Target, 50S ribosomal protein L23 from a termite gut metagenome: MEYTTAPLRKVISPKETLKNLPIGVEYEILAKDIKSNVLRSMKTQLEREFDMKFKVSEAGLVDRTKVTRLK

Starting minibinder, 74 residues: MSEEELALYRSLFENMSIRELASFLEIVEEHIAKGKAGEPPDGDEPLSPRQIADHEELARVTRIVLAEKRAAAS

Modelled complex:
């Protein structure tokens, strides 16, 4: 097992995050991690490329977005 | 827009091909058009004016990066 002593910041991939969500579970994604405008547009792109469906909502939220993968 | 903000968006788009980024831009523009028409983009609630403005900023940056990628490929 190899460790680096330098802290690494992994870039969050919105597409990979959405593609890996379990079906039927509601998640909250912090705006600091992925902004809602990006999530809404990336999910639509995935829905067109794959047989996936998502629900995205900001209702009642300030700093985060709710995402549910439906299929 | 500041150069720092532009750099953050460039990091977001770094691994997207010209085709992927052009498709992404089309989608952002569709969301803006639906928001201005009062229509929800995916059956959710309509976008607020602030959300529309956020999408317009995203579209503008996407156009800049797309133009840069196309210039680099020529």
């Amino acid at each position: 097992m190899e460790y680096t002593t330098a802290p690494l910041r992994k870039v969050i991939s919105p597409k990979e995050t959405l593609k890996n969500l379990p079906i039927g579970v509601e998640y909250e994604i912090l705006a600091k991690d992925i902004k809602s405008n990006v999530l809404r547009s990336m999910k639509t792109q995935l829905e067109r490329e794959f047989d996936m469906k998502f629900k995205v909502s900001e209702a009642g939220l300030v700093d985060r977005t709710k995402v549910t993968r439906l299929k | 827009m500041s150069e720092e903000e532009l750099a953050l968006y460039r990091s977001l788009f770094e691994n997207m091909s010209i085709r992927e980024l052009a498709s992404f831009l089309e989608i952002v523009e569709e969301h803006i058009a639906k928001g201005k028409a009062g229509e929800p983009p995916d059956g959710d609630e309509p976008l607020s004016p602030r959300q529309i403005a956020d999408h317009e900023e995203l579209a503008r940056v996407t156009r800049i990066v797309l133009a840069e990628k196309r210039a680099a490929a020529s």

The site centres on a target helix, where hydrophobic Val38 and Met42 lie among polar Asn37, Ser41, Thr44 and Gln45. The target's Lys15, Arg40, Lys43 and Arg48 add positive charge. The binder meets this surface with three helices and their connecting loops.

All structures and binding effects here come from computation, with none measured at the bench. Each candidate modifies the reference, the best design so far, and is compared with it. Mutations and unlabelled residues belong to the binder.

## Candidate 1

Loop residue Met16 rests on target Met42. In helix 2, Ser23 grazes target Gln45 and Glu30 pairs with target Arg48; in helix 3, Asp54 meets target Asn37. Is M16K+S23T+E30W+D54I likely to make the binder stickier?

Result: No, it is predicted to be far less sticky. No reliable pose emerges, so lost packing and charge pairing are only possible causes.

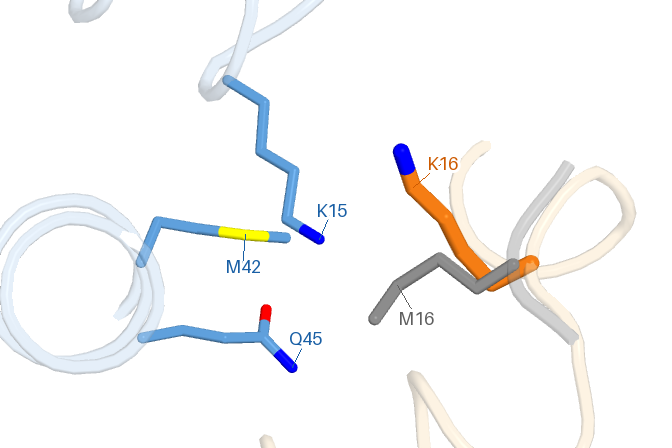
M16K overlaid on the reference pose, with the old side chain gray, the new orange, and target Lys15, Met42 and Gln45 blue. Each close-up shows one of several predicted models, with close polar atoms joined by dashes; some don't hold up in repeat predictions, and the text doesn't count them.

## Candidate 2

In helix 2, Glu20 pairs with target Lys15, Phe24 covers target Ser41 and Met42, and Ile27 lies along the target helix. Loop residue Leu47 touches target Arg40. Does E20K+F24D+I27T+L47F impair binding?

Result: Yes, predicted binding is severely impaired. The binder has no dependable placement, plausibly because a charge is reversed and two hydrophobic contacts turn polar.

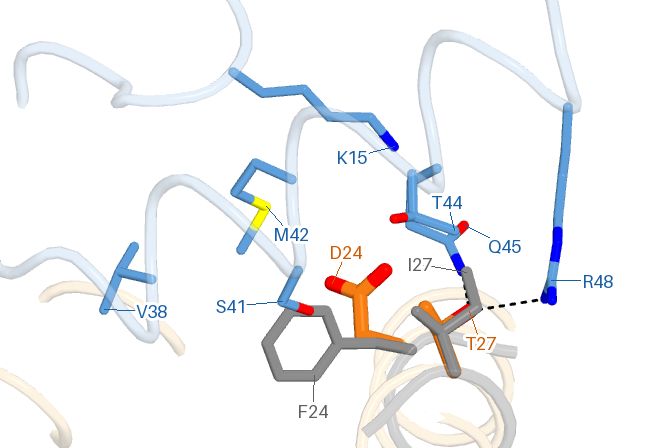
I27T and F24D beside target Ser41, Met42, Thr44 and Gln45.

## Candidate 3

His31 and loop residue Asp42 hydrogen-bond to target Thr44, alongside Phe24's packing and Glu30's salt bridge. True or false: F24H+E30R+H31E+D42Y would boost affinity.

Result: False; computed affinity drops sharply. Both hydrogen bonds disappear, and Arg30 faces target Arg48, probably replacing attraction with repulsion.

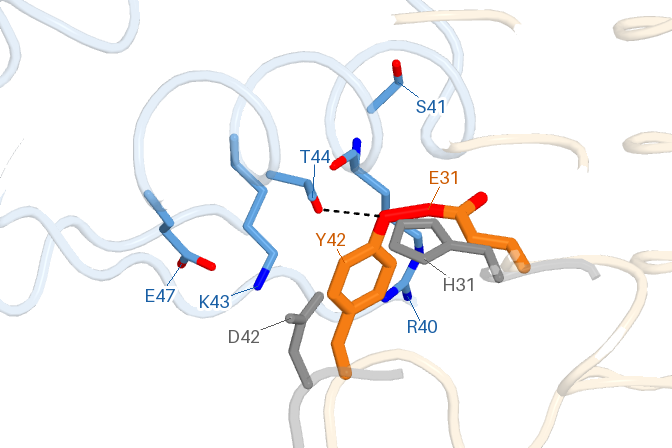
D42Y and H31E near target Arg40, Lys43 and Thr44.

## Candidate 4

His31 also leans on target Arg40 and Ser41. In helix 3, Gln51 hydrogen-bonds to target Glu58, while Asp54 and His55 touch target Asn37. How does H31E+Q51D+D54N+H55L rate for affinity: positive, negative or null?

Result: Negative, by prediction. Leu55 keeps its contact, but the other three positions lose their hydrogen bonds, a likely cost.

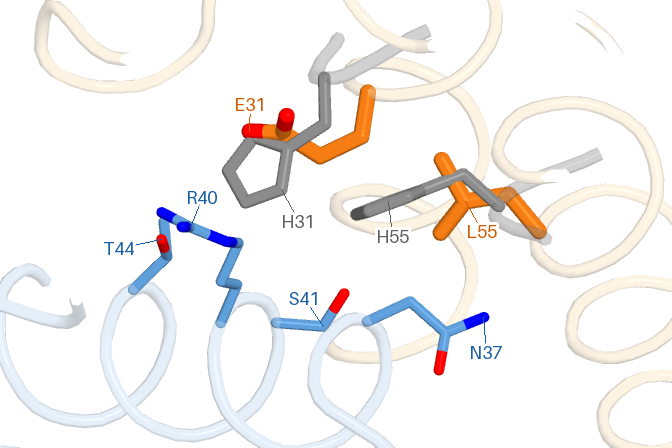
H31E and H55L with target Asn37, Arg40, Ser41 and Thr44.

## Candidate 5

Leu58, in helix 3, sits against target Asn37 and Val38. Glu20, Gln51 and Asp54 engage target Lys15, Glu58 and Asn37, respectively. Is E20M+Q51R+D54A+L58F likely to make the binder stickier?

Result: No, much weaker binding is expected. Arg51 gains a salt bridge to target Glu58, which apparently cannot offset changes such as losing the one to target Lys15.

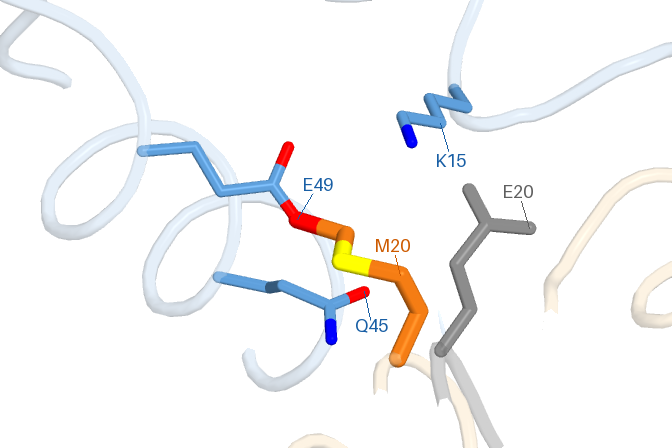
E20M near target Lys15, Gln45 and Glu49.

## Candidate 6

Leu8 in helix 1 and Gly43 in a loop lack steady contacts; Ile27 touches target Ser41, Thr44, Gln45 and Arg48. Does L8H+I27V+G43D impair binding?

Result: No, predicted binding improves, and this becomes the reference. His8 hydrogen-bonds to the backbone of target Lys32 and Asp33, and Asp43 pairs with target Lys53. The smaller Val27 gives up only target Arg48, while Phe24 now reaches target Val38. Any of these changes could contribute.

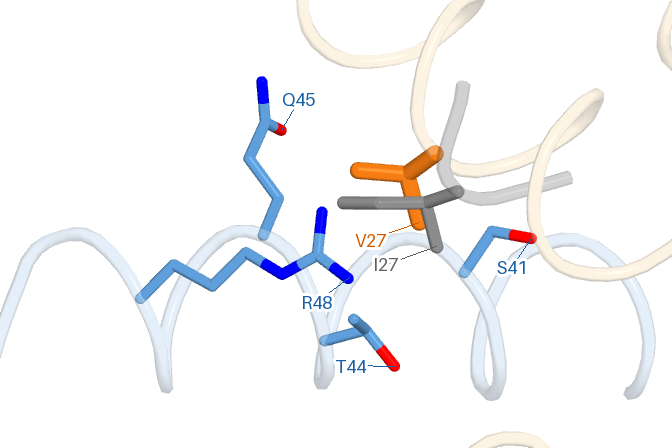
I27V against target Ser41, Thr44, Gln45 and Arg48.

## Candidate 7

In helix 1, Leu12 rests on target Ile12 and Pro14, and Glu14 brushes target Val11. Loop residue Asp44 now pairs with target Lys55. True or false: L12Q+E14G+D44V would boost affinity.

Result: False; modelled affinity falls. Gln12 bonds to the backbone of target Asp33 and the loop finds new partners, but reduced hydrophobic contact at position 12 and a helix-loosening glycine may outweigh that.

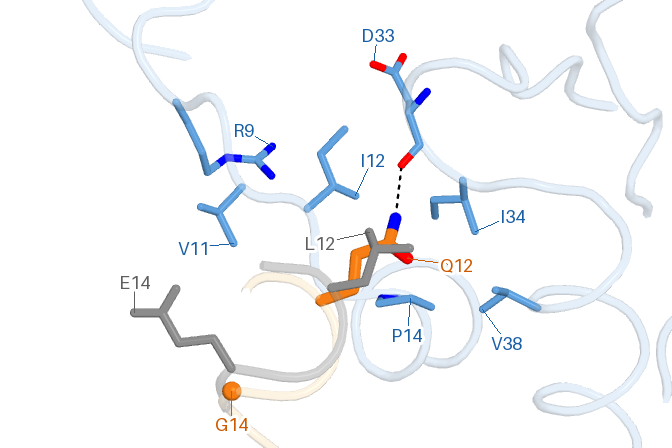
L12Q and E14G near target Val11, Ile12, Pro14 and Asp33.

## Candidate 8

Ser23 and Gln51 hydrogen-bond to target Gln45 and Glu58, respectively; Phe24 and Leu58 share target Val38. Is S23F+F24W+Q51K+L58I positive, negative or null for affinity?

Result: Strongly negative, as computed. No trustworthy complex forms; the larger aromatic side chains may crowd the target helix.

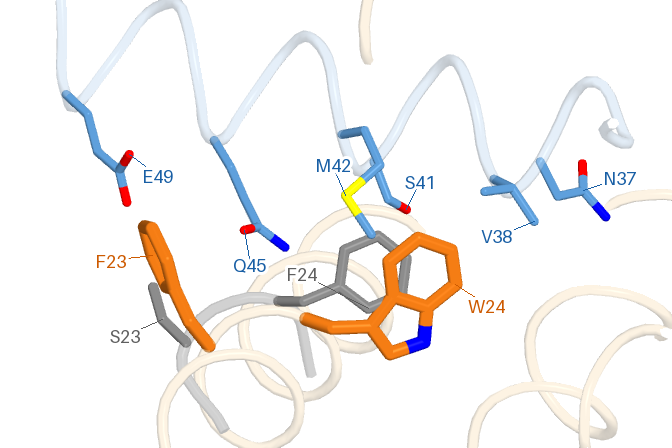
F24W and S23F beside target Val38, Met42 and Gln45.

## Candidate 9

Phe24 spans target Val38, Ser41 and Met42, with Leu58 alongside. Glu14 skims target Val11, and Asp42 lies near the like-charged target Glu47. Is E14D+F24A+D42S+L58F likely to make the binder stickier?

Result: No, it is modelled as far less sticky. Ala24 makes only a backbone hydrogen bond to target Ser41, and Glu20 loses its salt bridge. Removing the ring probably hollows out the interface.

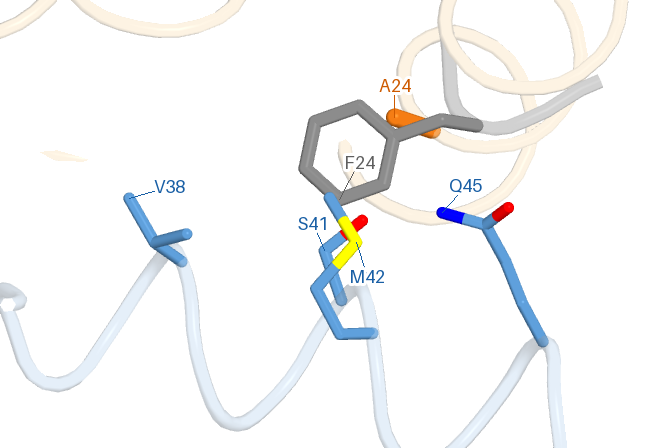
F24A opposite target Val38, Ser41 and Met42.

## Candidate 10

Met16 touches target Met42, Asp42 neighbours target Glu47, and His55 meets target Asn37. Does M16K+D42N+H55N impair binding?

Result: Yes, binding is predicted to weaken. Asn55 hydrogen-bonds to target Asn37, but Lys16 makes no lasting contact, suggesting that a charge suits this hydrophobic spot poorly.

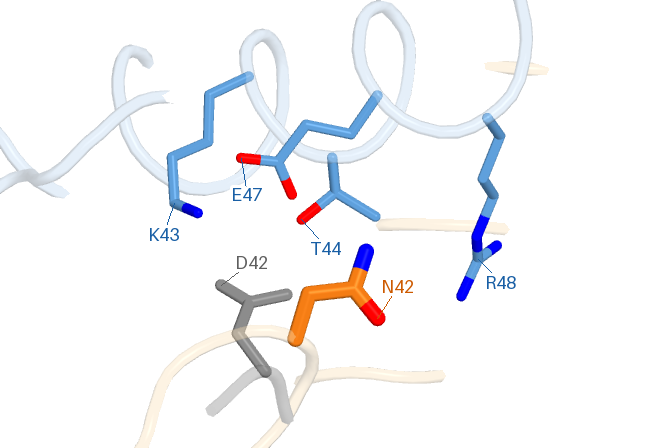
D42N near target Lys43, Thr44 and Glu47.

## Candidate 11

His8 bonds to the target backbone, Glu14 grazes target Val11, Phe24 covers the hydrophobic patch, and Asp43 pairs with target Lys53. True or false: H8Q+E14D+F24L+D43L would boost affinity.

Result: False; predicted affinity stays about level, and the reference stands. Leu24 contacts target Ser41, Met42 and Gln45, so leucine seems a workable substitute. The bonds from positions 8 and 43 vanish, perhaps offset by new contacts such as Leu43 against target Arg40.

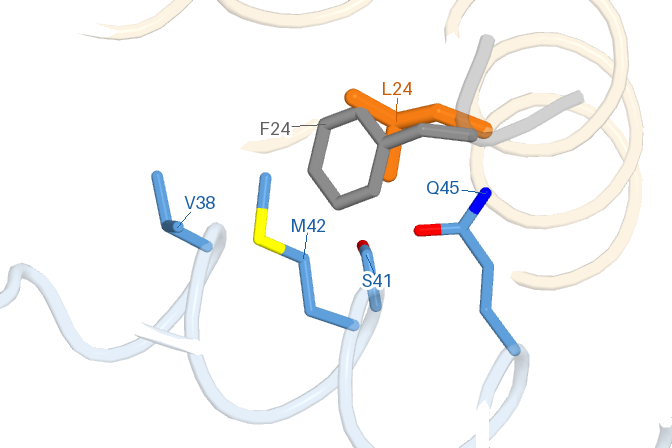
F24L with target Val38, Ser41, Met42 and Gln45.

## Candidate 12

Tyr9 in helix 1 lightly touches target Lys35, Glu30 pairs with target Arg48, and Arg50 in helix 3 has no steady partner. Is Y9R+E30R+R50A positive, negative or null for affinity?

Result: The prediction is strongly negative. Arg9 approaches target Lys35 and Arg30 approaches target Arg48, probably creating repulsion at both places.

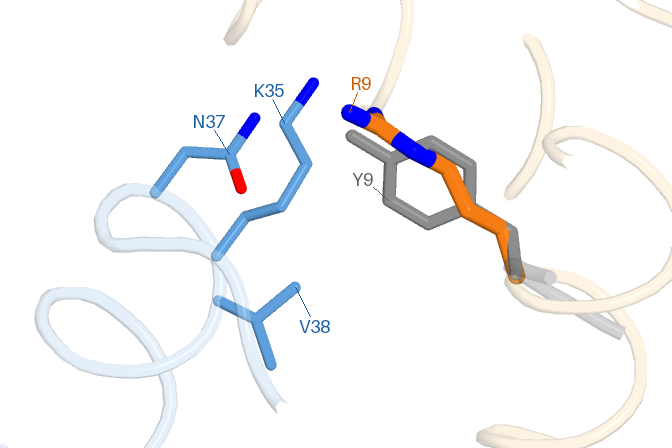
Y9R near target Lys35, Asn37 and Val38.

## Candidate 13

Glu20 pairs with target Lys15, while Glu14 and Val28 only brush target Val11 and Ser41, respectively. Is E14D+E20S+V28G likely to make the binder stickier?

Result: No, it is expected to be less sticky. Ser20 keeps a backbone hydrogen bond to target Gln45 but loses the salt bridge. Glycine may also destabilise helix 2.

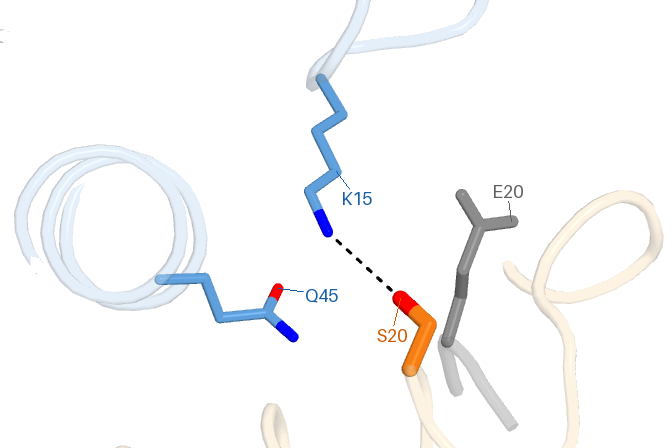
E20S beside target Lys15 and Gln45.

## Candidate 14

Glu20 and Glu30 form salt bridges with target Lys15 and Arg48; Leu58 lies on target Asn37 and Val38. Does E20T+E30N+L58A impair binding?

Result: Yes, computed binding suffers greatly. All three replacements make only glancing contact, suggesting that these shorter, neutral side chains cannot hold their partners.

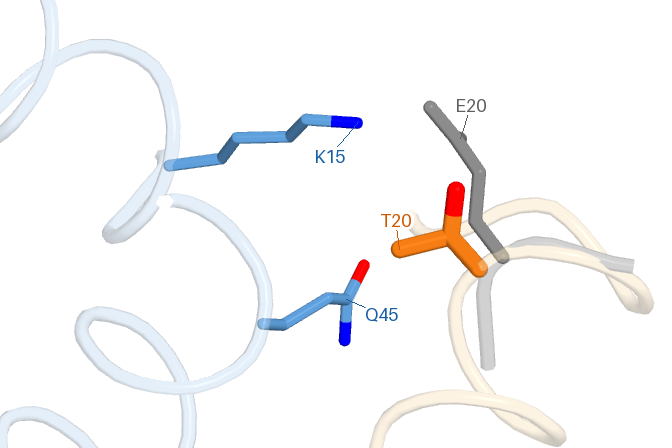
E20T beside target Lys15 and Gln45.

## Candidate 15

Glu20 engages target Lys15, Phe24 covers target Val38 and Met42, and Gln51 bonds to target Glu58. True or false: E20R+F24Y+Q51I would boost affinity.

Result: False; predicted affinity plunges. With no credible pose, charge repulsion and an awkwardly buried tyrosine hydroxyl remain conjectures.

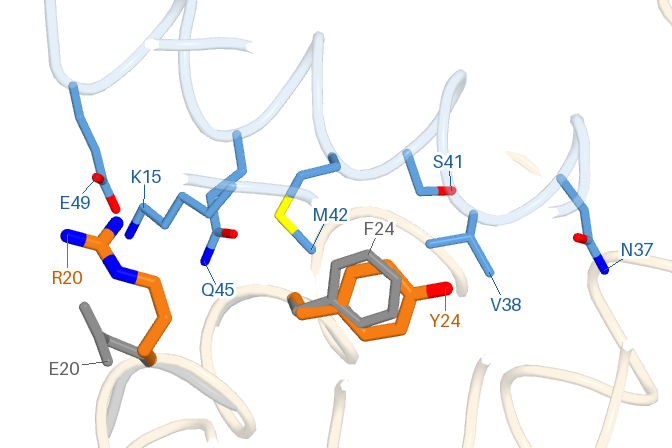
F24Y and E20R overlaid on the reference pose near target Lys15, Val38 and Met42.

## Candidate 16

Ser23 bonds to target Gln45, Asp44 pairs with target Lys55, and Leu58 touches target Asn37 and Val38. Arg50 lacks a partner. Is S23D+D44V+R50A+L58F positive, negative or null for affinity?

Result: Heavily negative, as modelled. Asp23 sits near the like-charged target Glu49, Val44 loses the salt bridge, and Phe58 shifts from target Asn37 to target Lys35. Each could hurt.

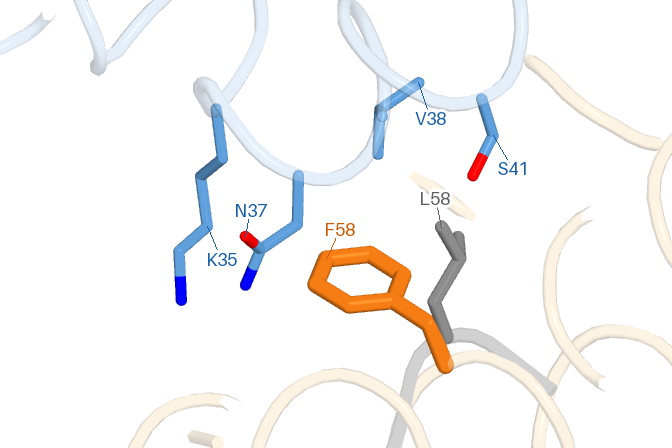
L58F near target Lys35, Asn37 and Val38.

## Candidate 17

His55 rests on target Asn37; Arg50 and loop residues Pro41 and Glu45 make no steady contact. Is P41V+E45L+R50E+H55D likely to make the binder stickier?

Result: Yes, it is predicted to be stickier and becomes the reference. Asp55 forms a salt bridge with target Arg40, His31 hydrogen-bonds to that arginine, and Arg19 pairs with target Glu49. Better charge matching is a plausible cause, although no mutation is tested alone. Val41 merely grazes the target, and Leu45 and Glu50 remain unengaged.

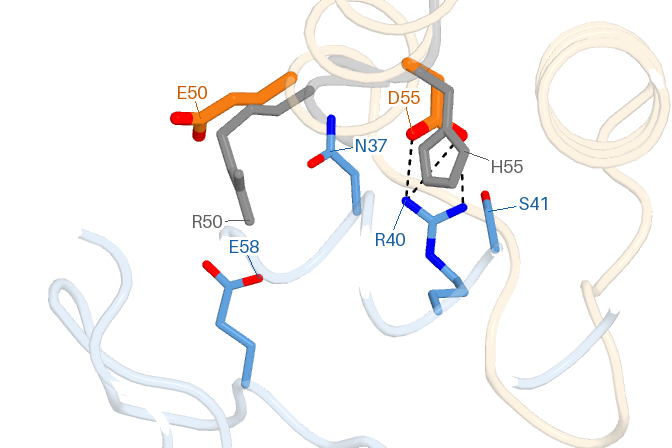
H55D and R50E with target Asn37, Arg40 and Glu58.

## Candidate 18

Ser11, Val28 and Val41 skim target Ile12, Ser41 and Arg40, respectively; Leu58 presses on target Asn37 and Val38. Does S11N+V28L+V41T+L58K impair binding?

Result: Yes, a large loss is predicted. No convincing pose is found, perhaps because lysine brings a charge to a hydrophobic contact.

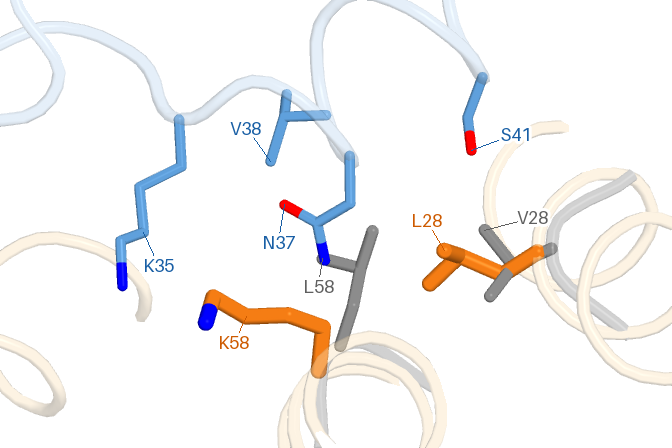
L58K and V28L near target Asn37, Val38 and Ser41.

## Candidate 19

Leu47 rests on target Arg40, Gln51 now only brushes target Arg40 and Glu58, and Leu58 meets target Asn37 and Val38. True or false: L47I+Q51F+L58M would boost affinity.

Result: False; computed affinity goes down. Ile47 and Phe51 find no steady partner, and Met58 retains only target Val38. Shape seems to matter as well as hydrophobicity.

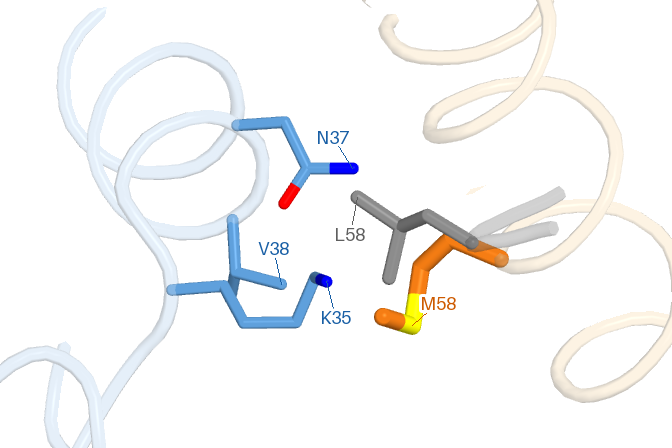
L58M beside target Lys35, Asn37 and Val38.

## What the target wants

Candidate 17 is the best design, carrying L8H+I27V+G43D and P41V+E45L+R50E+H55D. It is predicted to bind far better than the start.

Final sequence: MSEEELAHYRSLFENMSIRELASFLEVVEEHIAKGKAGEPVDDDLPLSPEQIADDEELARVTRIVLAEKRAAAS

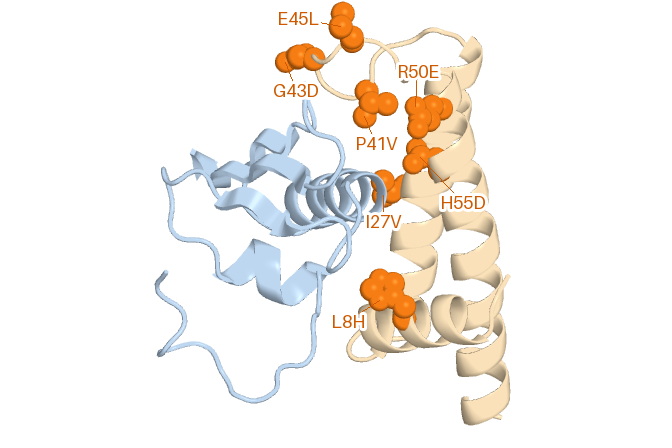
The final complex, with the target pale blue, the binder pale orange, and side chains that differ from the start as orange spheres.

The predictions favor a hydrophobic centre over target Val38 and Met42: methionine at binder position 16, phenylalanine or perhaps leucine at 24, and leucine at 58. Leu12 and Val27 extend this packing.

Around that centre, they favor acidic side chains facing positive charges: Glu20 for target Lys15, Glu30 for target Arg48, Asp55 for target Arg40, and loop aspartates for nearby target lysines. His31 adds hydrogen bonds to target Arg40, Ser41 and Thr44.

Because mutations come in groups, these individual preferences are inferences. On that basis, the predictions argue against removing or reversing the charges at binder positions 20 and 30, placing glutamate at 31, putting charge at 16, 24 or 58, making 24 tiny, polar or bulkier, and reshaping Leu58.